# Interface substitutions in a nanobody designed against a Bradyrhizobium helix-turn-helix protein

An arginine in a short loop between a helix and a strand marks this site on a Bradyrhizobium helix-turn-helix protein. The binder is a 123-residue nanobody, numbered sequentially along its chain rather than by an antibody scheme. Nothing is measured in a laboratory: a prediction model supplies every structure and judges every effect.

Target, possibly one domain of the protein: MQEKTASKRLVLPREARSRIPCGNTKLYGLINEGRIVAYKNGRRTMIDLDSIEAYHASLPRIAPKPKVMSK

Starting design: QVQLQESGGGLVQAGGSLRLSCAASERSSRILSFGWFRQAPGREREFLAQILWKSGKTYYAESVKDRTTISRDNAKNTVYLEMNNLNADDTGIYFCAAMMRLKDGSIFSAMYWGQGTQVTVSS

Backbone model:
């Protein structure tokens, strides 16, 4: 029953974008510079959750509120 | 492809420092970054630090950035982790990881992990 930790450390790109969060362009930039790891799993692209967590752990916790004055 | 050799683990005193090394078995233009992670018993693997290979930019987990430094030696294709002011919570297996672009020209990469080195902090 050791299913989740070993096999659930990958997420689909749409979930990766939601978790970071970011758009597709930013995600590809992070992949290209080596902050985020994208694997090929058969025909599907999967994103390494450890790399997402590493990126996330290095960010300030407070995101700007977008409102009308996001400058 | 690439193999990572970690060294520098062992027993350290609380309040002391650790200095780990991770040597990559080959020089490759496909190396994107190196990272350090750790795992305490019963816990999930935790990010500590990352260095982008070409730019030299560094990133640290907020929880340890005050006392942690990642650095590299370009000539030896080696990265280092220094962490100061250790306590019992720093005990665990420390892993080096390398992110490398695949040879196929795609955007895909792979994360290669070292075997890990045990660090035990005596309190």
């Amino acid at each position: 029953m050791q299913e989740k930790t070993a096999s659930k450390r990958l997420v689909l790109p749409r979930e990766a974008r939601s978790r970071i969060p970011c758009g597709n362009t930013k995600l590809y930039g992070l992949i290209n510079e080596g902050r985020i790891v994208a694997y090929k799993n058969g025909r599907r692209t999967m994103i390494d959750l450890d790399s997402i967590e590493a990126y996330h752990a290095s960010l300030p916790r407070i995101a700007p509120k977008p409102k009308v004055m996001s400058k | 492809q690439v193999q990572l050799q970690e060294s520098g683990g062992g027993l350290v005193q609380a309040g002391g420092s650790l200095r780990l090394s991770c040597a990559a078995s080959e020089r490759s233009s496909r190396i994107l970054s190196f990272g350090w992670f750790r795992q305490a018993p019963g816990r999930e693997r935790e990010f500590l630090a990352q260095i982008l290979w070409k730019s030299g930019k560094t990133y640290y987990a907020e929880s340890v950035k005050d006392r942690t430094t990642i650095s590299r030696d370009n000539a030896k294709n080696t990265v280092y982790l220094e962490m100061n002011n250790l306590n019992a919570d720093d005990t665990g297996i420390y892993f080096c990881a390398a992110m490398m672009r695949l040879k196929d020209g795609s955007i895909f990469s792979a994360m290669y992990w070292g075997q890990g080195t045990q660090v035990t902090v005596s309190s």

In the starting design, CDR2 surrounds that arginine, target R35, and CDR1 meets the neighboring G34. CDR3 reaches from target Y28 and N32 to the strand formed by A38, Y39 and K40, while framework residues touch target R9, A54 and A57. Each trial is compared with the parent, the best design up to that point. All substitutions are in the binder.

Trial 1. L52N/Y59F is predicted to weaken binding. In the parent's CDR2, L52 lies against target E33 and R35, and Y59 also flanks R35. Asparagine offers less nonpolar surface to those long side chains, while phenylalanine keeps the ring and drops only the hydroxyl. The former seems the likelier cost, but the variant cannot be placed with confidence, so its contacts are unknown.

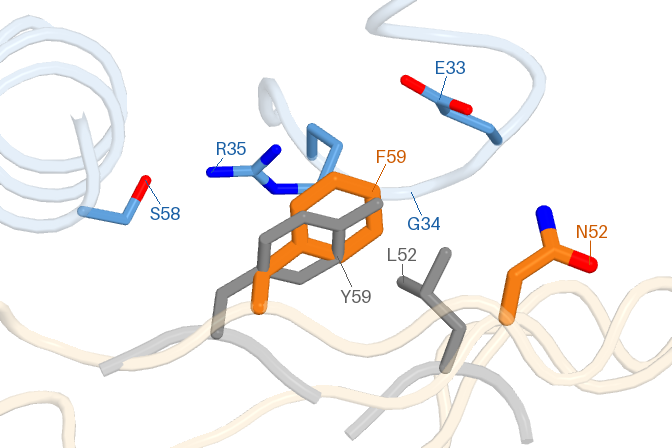
Y59F and L52N near target E33, G34 and R35, with old side chains in gray, new ones in orange and target residues in blue. Only one of the repeated predictions is pictured each time, with dashes for its possible hydrogen bonds; the description keeps to bonds found in a majority of the models.

Trial 2. With Q50Y/R101T, computed binding goes down. Q50 in CDR2 hydrogen-bonds to target R35 and the G34 backbone, and R101 in CDR3 does so to target N32. A rigid ring may fit poorly at 50, or threonine may be too short at 101. No reliable model of the complex is available to decide.

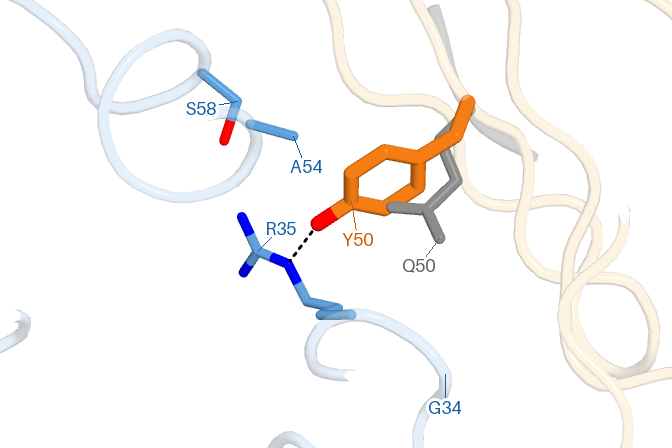
Q50Y beside target G34, R35, A54 and S58.

Trial 3. I107L/S109E is strongly disfavored by the calculation. In CDR3, I107 rests on target Y28, and S109 pairs its backbone with that of target A38. Leucine is a mild change, whereas glutamate brings a long, charged side chain to a close approach of main chains. It may disturb that pairing, although the variant's position is too uncertain to show this.

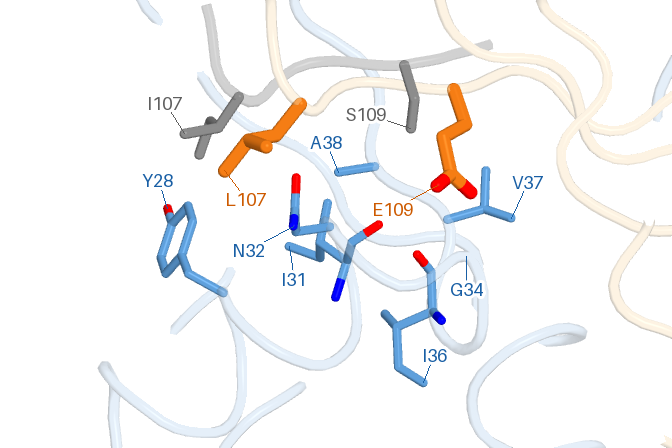
S109E and I107L with target Y28, I31, V37 and A38.

Trial 4. L32F/Y59R/F108P is far less likely to bind, by the model, and no dependable pose emerges. In the parent, L32 of CDR1 covers target G34, Y59 flanks R35, and F108 of CDR3 spreads over A38, Y39, K40 and T45. Proline removes that broad ring and constrains the backbone beside the A38 pairing. Arginine at 59 may also repel R35.

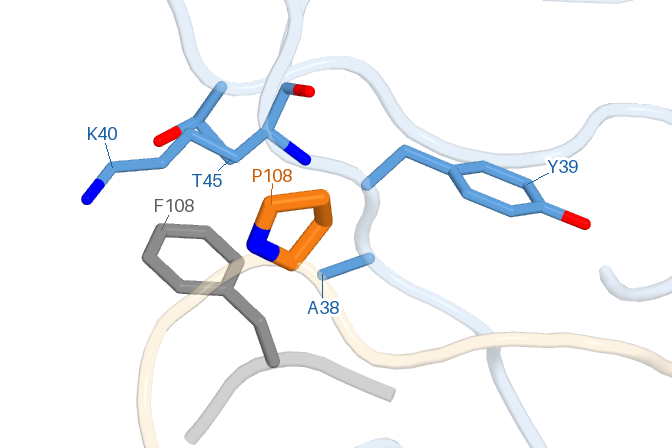
F108P near target A38, Y39, K40 and T45, with the variant laid onto the earlier design's pose.

Trial 5. I107T/F108N/M111E is expected to be a weaker binder. These CDR3 residues normally give nonpolar cover to target Y28, the strand around Y39, and V37, respectively, and M111 also forms a backbone hydrogen bond with Y39. Making them all polar plausibly costs hydrophobic contact, though the resulting arrangement is unresolved.

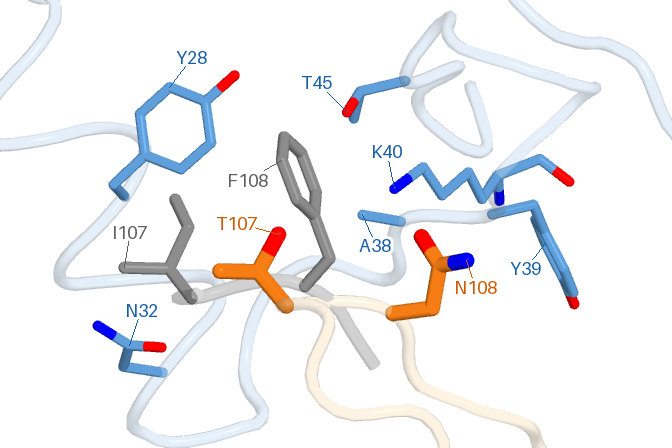
F108N and I107T with target Y28, Y39, K40 and T45.

Trial 6. The calculation disfavors L32N/S33A. Both CDR1 residues meet target G34, L32 by nonpolar contact and S33 by a hydrogen bond to its backbone. Glycine leaves its main chain exposed, so a hydrophobic cover beside a small polar group suits it in principle. The variant gives up both features and is not reliably placed.

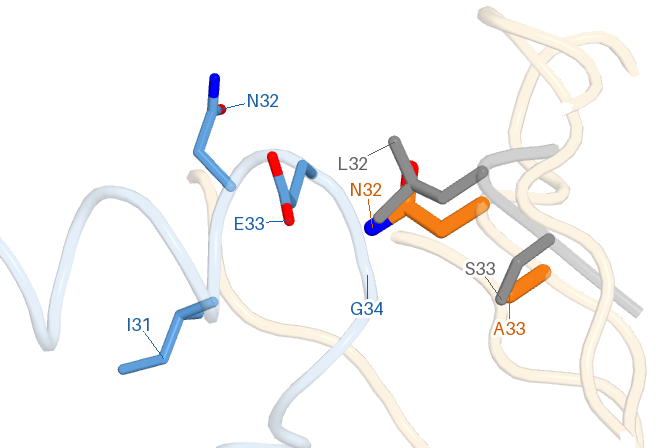
L32N and S33A beside target N32, E33 and G34.

Trial 7. Computed binding falls with R101L/A110L. Leucine at 101 has no side-chain group to hydrogen-bond with target N32, and leucine at 110 adds bulk where the CDR3 alanine only grazes target V37 and Y39. Without a trustworthy structure, neither change can be singled out.

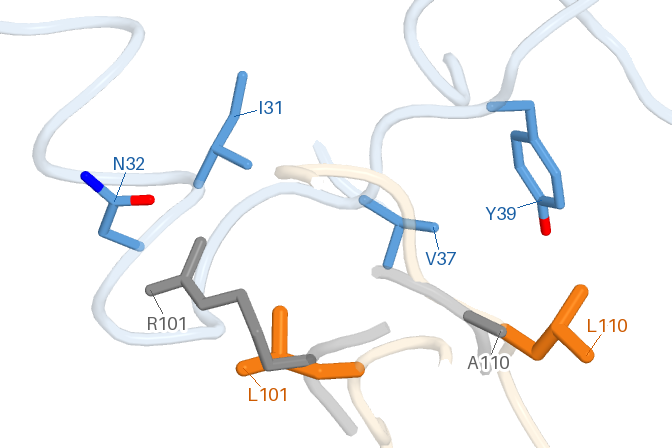
A110L and R101L with target N32, V37 and Y39.

Trial 8. L32I/S33Q/Y59F lowers the modelled likelihood of binding. Isoleucine alters the shape presented to target G34, glutamine may be too long to reproduce the serine's bond to that backbone, and phenylalanine removes the hydroxyl near target R35. The pose is uncertain, so crowding in CDR1 is only an inference.

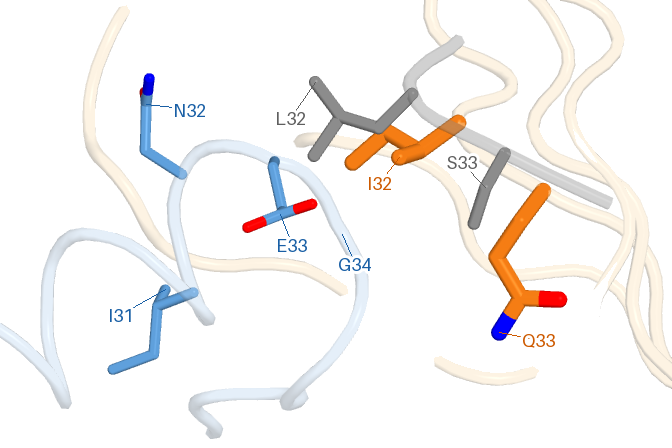
L32I and S33Q beside target N32, E33 and G34.

Trial 9. L32V/L52D/R101D is predicted to weaken binding greatly. Valine shortens the side chain over target G34, and the aspartates replace residues touching target E33, R35 and N32. An acid might seem a natural partner for R35, but E33 is close by and could repel either aspartate. No credible pose is available to test this idea.

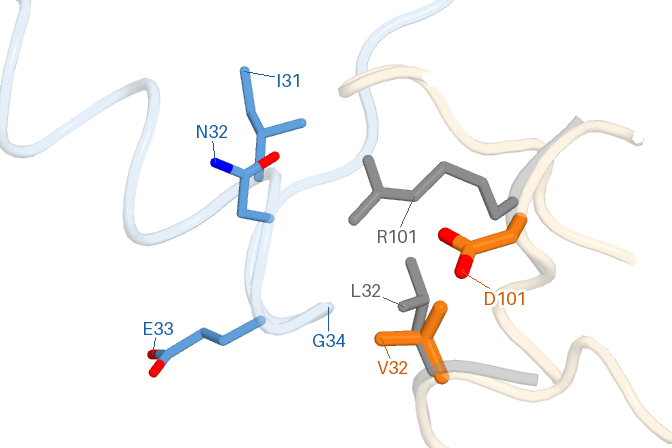
L32V and R101D near target N32, E33 and G34, with the variant laid onto the earlier design's pose.

Trial 10. For Y59N/R101G/A110S, computed binding drops sharply. The ring beside target R35 and the side chain reaching target N32 both disappear, and the small residue near V37 and Y39 turns polar. Lost contact surface and a more flexible CDR3 are possible causes, but the model leaves the complex ill defined.

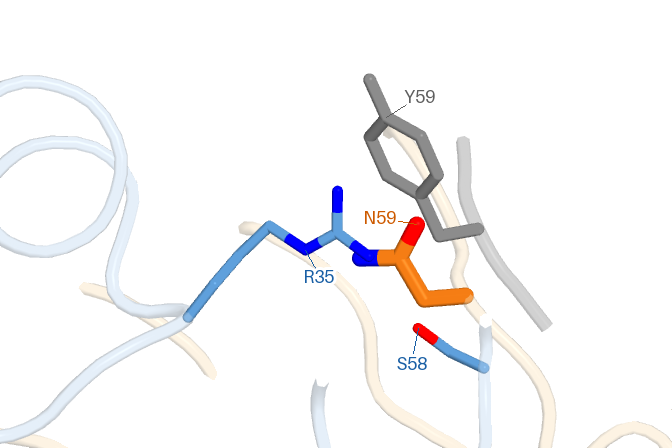
Y59N beside target R35 and S58.

Trial 11. Q50F/A110M/M111I is less likely to bind, by the model. Phenylalanine, like tyrosine in trial 2, puts a rigid ring where Q50 meets target G34 and R35. In CDR3, residue 110 grows and residue 111 becomes branched next to target V37 and Y39. The repeat casts suspicion on rings at 50, though neither variant isolates the change or docks convincingly.

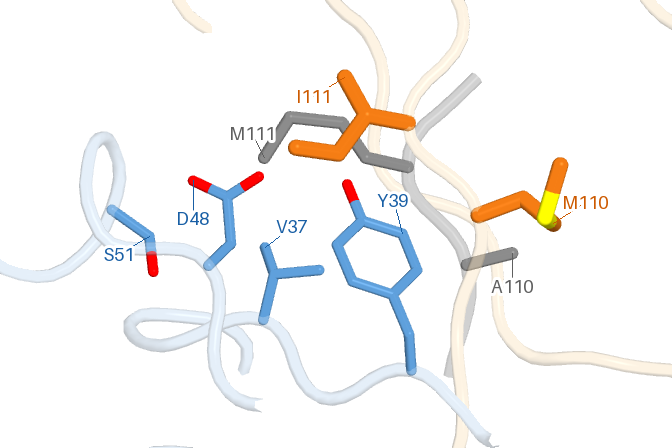
M111I and A110M with target V37, Y39, D48 and S51.

Trial 12. Binding is predicted to weaken with M99L/I107V/F108L. In the parent's CDR3, M99 touches target G34 and V37, I107 touches Y28, and F108 covers the strand and T45. Every replacement remains hydrophobic, so shape or size presumably matters, perhaps the flat ring at 108. The variant's own contacts cannot be established.

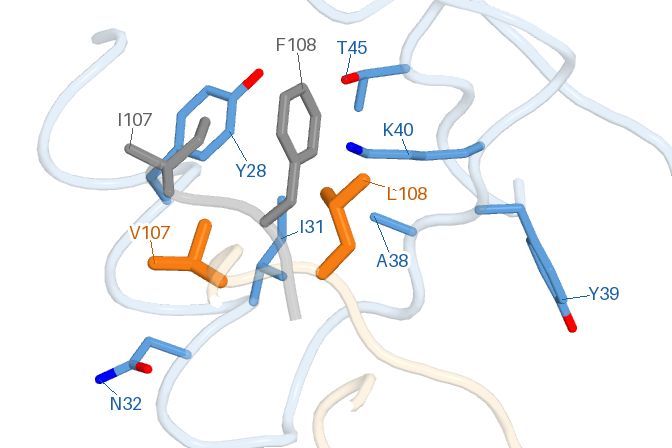
F108L and I107V with target Y28, Y39, K40 and T45.

Trial 13. I107M/A110M leaves computed binding about the same, and the parent is retained. M107 rests on target Y28 as isoleucine does, and M110 makes fuller contact with target Y39 than alanine. Flexible methionines appear to fit here without a net gain. This suggests that the decline in trial 11 owes more to Q50F or M111I.

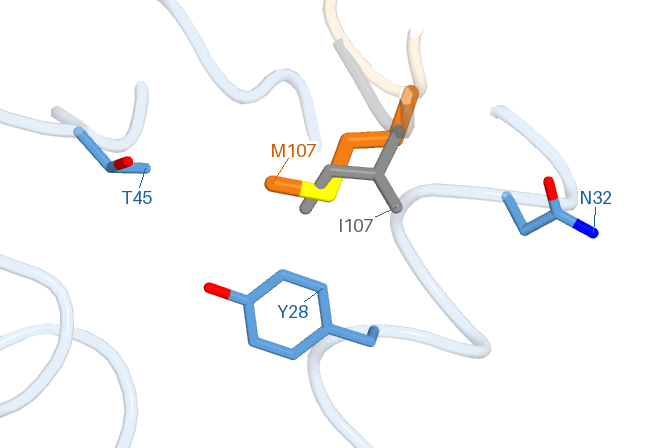
I107M beside target Y28, N32 and T45.

Trial 14. L32F/L52H/R101Y is about as likely to bind as the parent, by the model, and is not carried forward. F32 still covers target G34, and H52 exchanges leucine's contacts with E33 and R35 for a hydrogen bond to the G34 backbone. Y101 only brushes target N32. Elsewhere, binder S33 and Q50 lose their hydrogen bonds. Framework R45 bonds to the backbone of target S7 but nears the like-charged R9, and framework F95 meets target A6. Gains and losses may cancel, and the bonds from R101 to N32 appear replaceable in this setting.

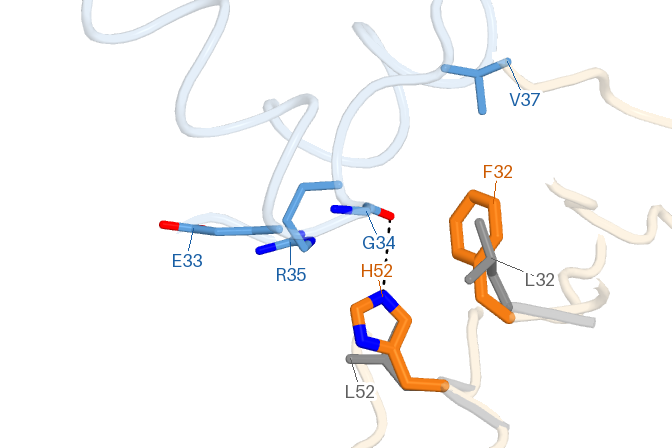
L52H and L32F near target E33, G34 and R35, with the old binder laid onto the new pose.

Trial 15. L32Y/F108M/S109K is disfavored by the calculation, which gives no firm placement. The variant puts a ring over target G34, removes one from the Y39 surface, and sets a long, charged residue at the A38 pairing. Since trial 14 accommodates a ring at 32, the CDR3 changes are the more plausible causes.

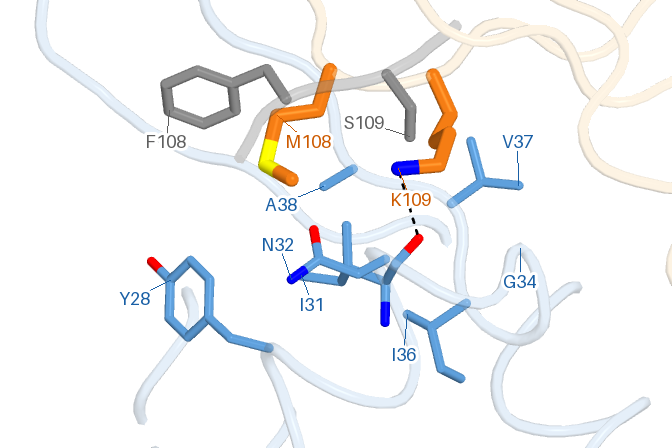
F108M and S109K with target I31, I36, V37 and A38.

Trial 16. Q50R/M99V/S109T is predicted to strengthen binding greatly and becomes the parent. R50 lies along target R35 without glutamine's hydrogen bonds; arginines can stack despite their like charges. The smaller V99 keeps contact with target G34 and V37. T109 preserves the backbone pairing with target A38 and adds a further hydrogen bond to that backbone. Elsewhere, binder S33 settles against G34, Y59 gains a hydrogen bond to R35, and F108 loses touch with A38. Valine and threonine both favor extended backbones and may steady CDR3 along the target strand, but the gain can be credited only to the combination.

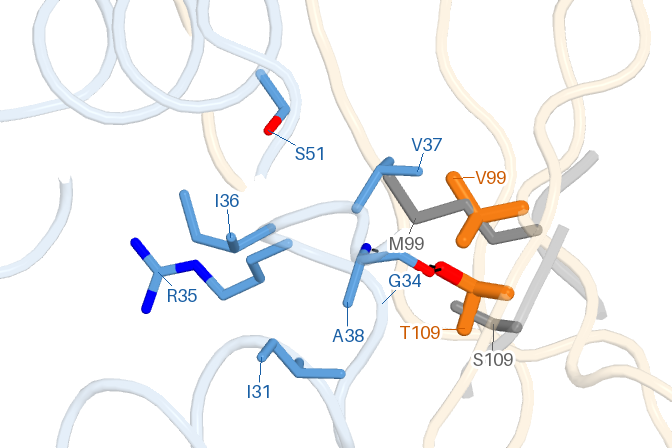
M99V and S109T with target G34, V37 and A38.

Trial 17. With Y59F/F108W, computed binding goes up, and both substitutions are kept. F59 stays against target R35 while losing the hydrogen bond made by tyrosine. W108 retains contact with target Y39, K40 and T45 and adds a hydrogen bond to T45. Its larger ring and indole NH offer a plausible explanation, although the pair is not separated. The presence of Y59F here suggests that its companion substitutions drive the declines in trials 1 and 8.

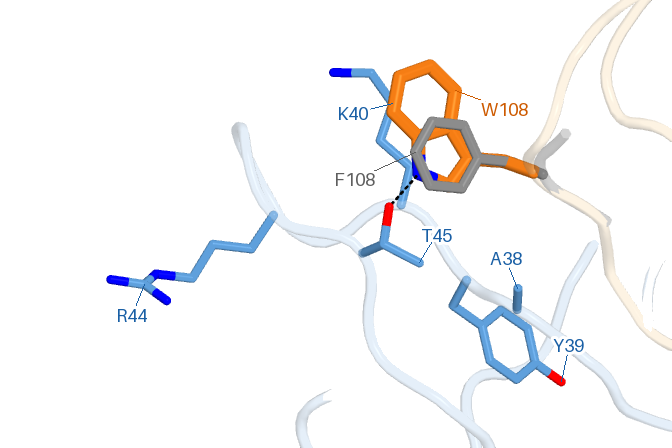
F108W with target Y39, K40 and T45.

The best design overall carries Q50R/Y59F/M99V/F108W/S109T. It is expected to be a far stronger binder than the starting design, though its modelled interface is only moderately confident.

Final design: QVQLQESGGGLVQAGGSLRLSCAASERSSRILSFGWFRQAPGREREFLARILWKSGKTFYAESVKDRTTISRDNAKNTVYLEMNNLNADDTGIYFCAAVMRLKDGSIWTAMYWGQGTQVTVSS

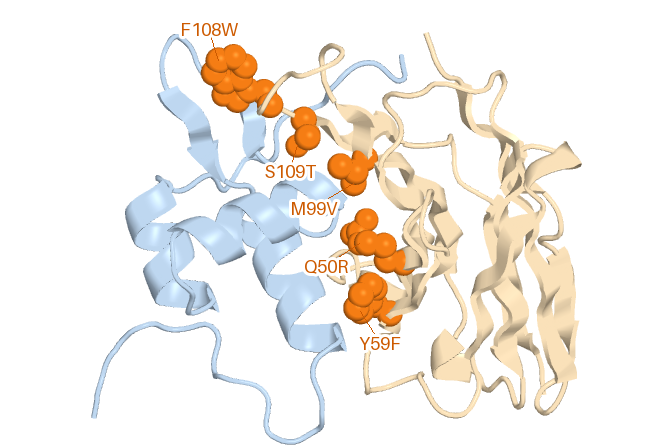
The final complex, with the target in pale blue, the binder in pale orange and side chains that differ from the start as orange spheres.

The predictions favor a binder that grips the target strand with CDR3 while enclosing the G34 and R35 loop. At the strand, they favor a large aromatic residue at binder 108, over target Y39, K40 and T45, and a small hydroxyl-bearing residue at 109, paired with A38. A compact hydrophobic residue at 99 suits target G34 and V37. Target R35 is best accommodated by side chains lying along it, here R50, L52 and F59, with hydrogen bonds to it apparently optional. Binder L32 and S33 cover G34, R101 reaches N32, and framework F47 and E62 meet A54 and A57.

Disfavored combinations include those with nonaromatic residues at 108, long charged residues at 109, rings at 50, small polar residues at 32 or 52, acids near target E33, or no ring at 59. Because every trial changes several positions together, these preferences remain inferences from computed structures.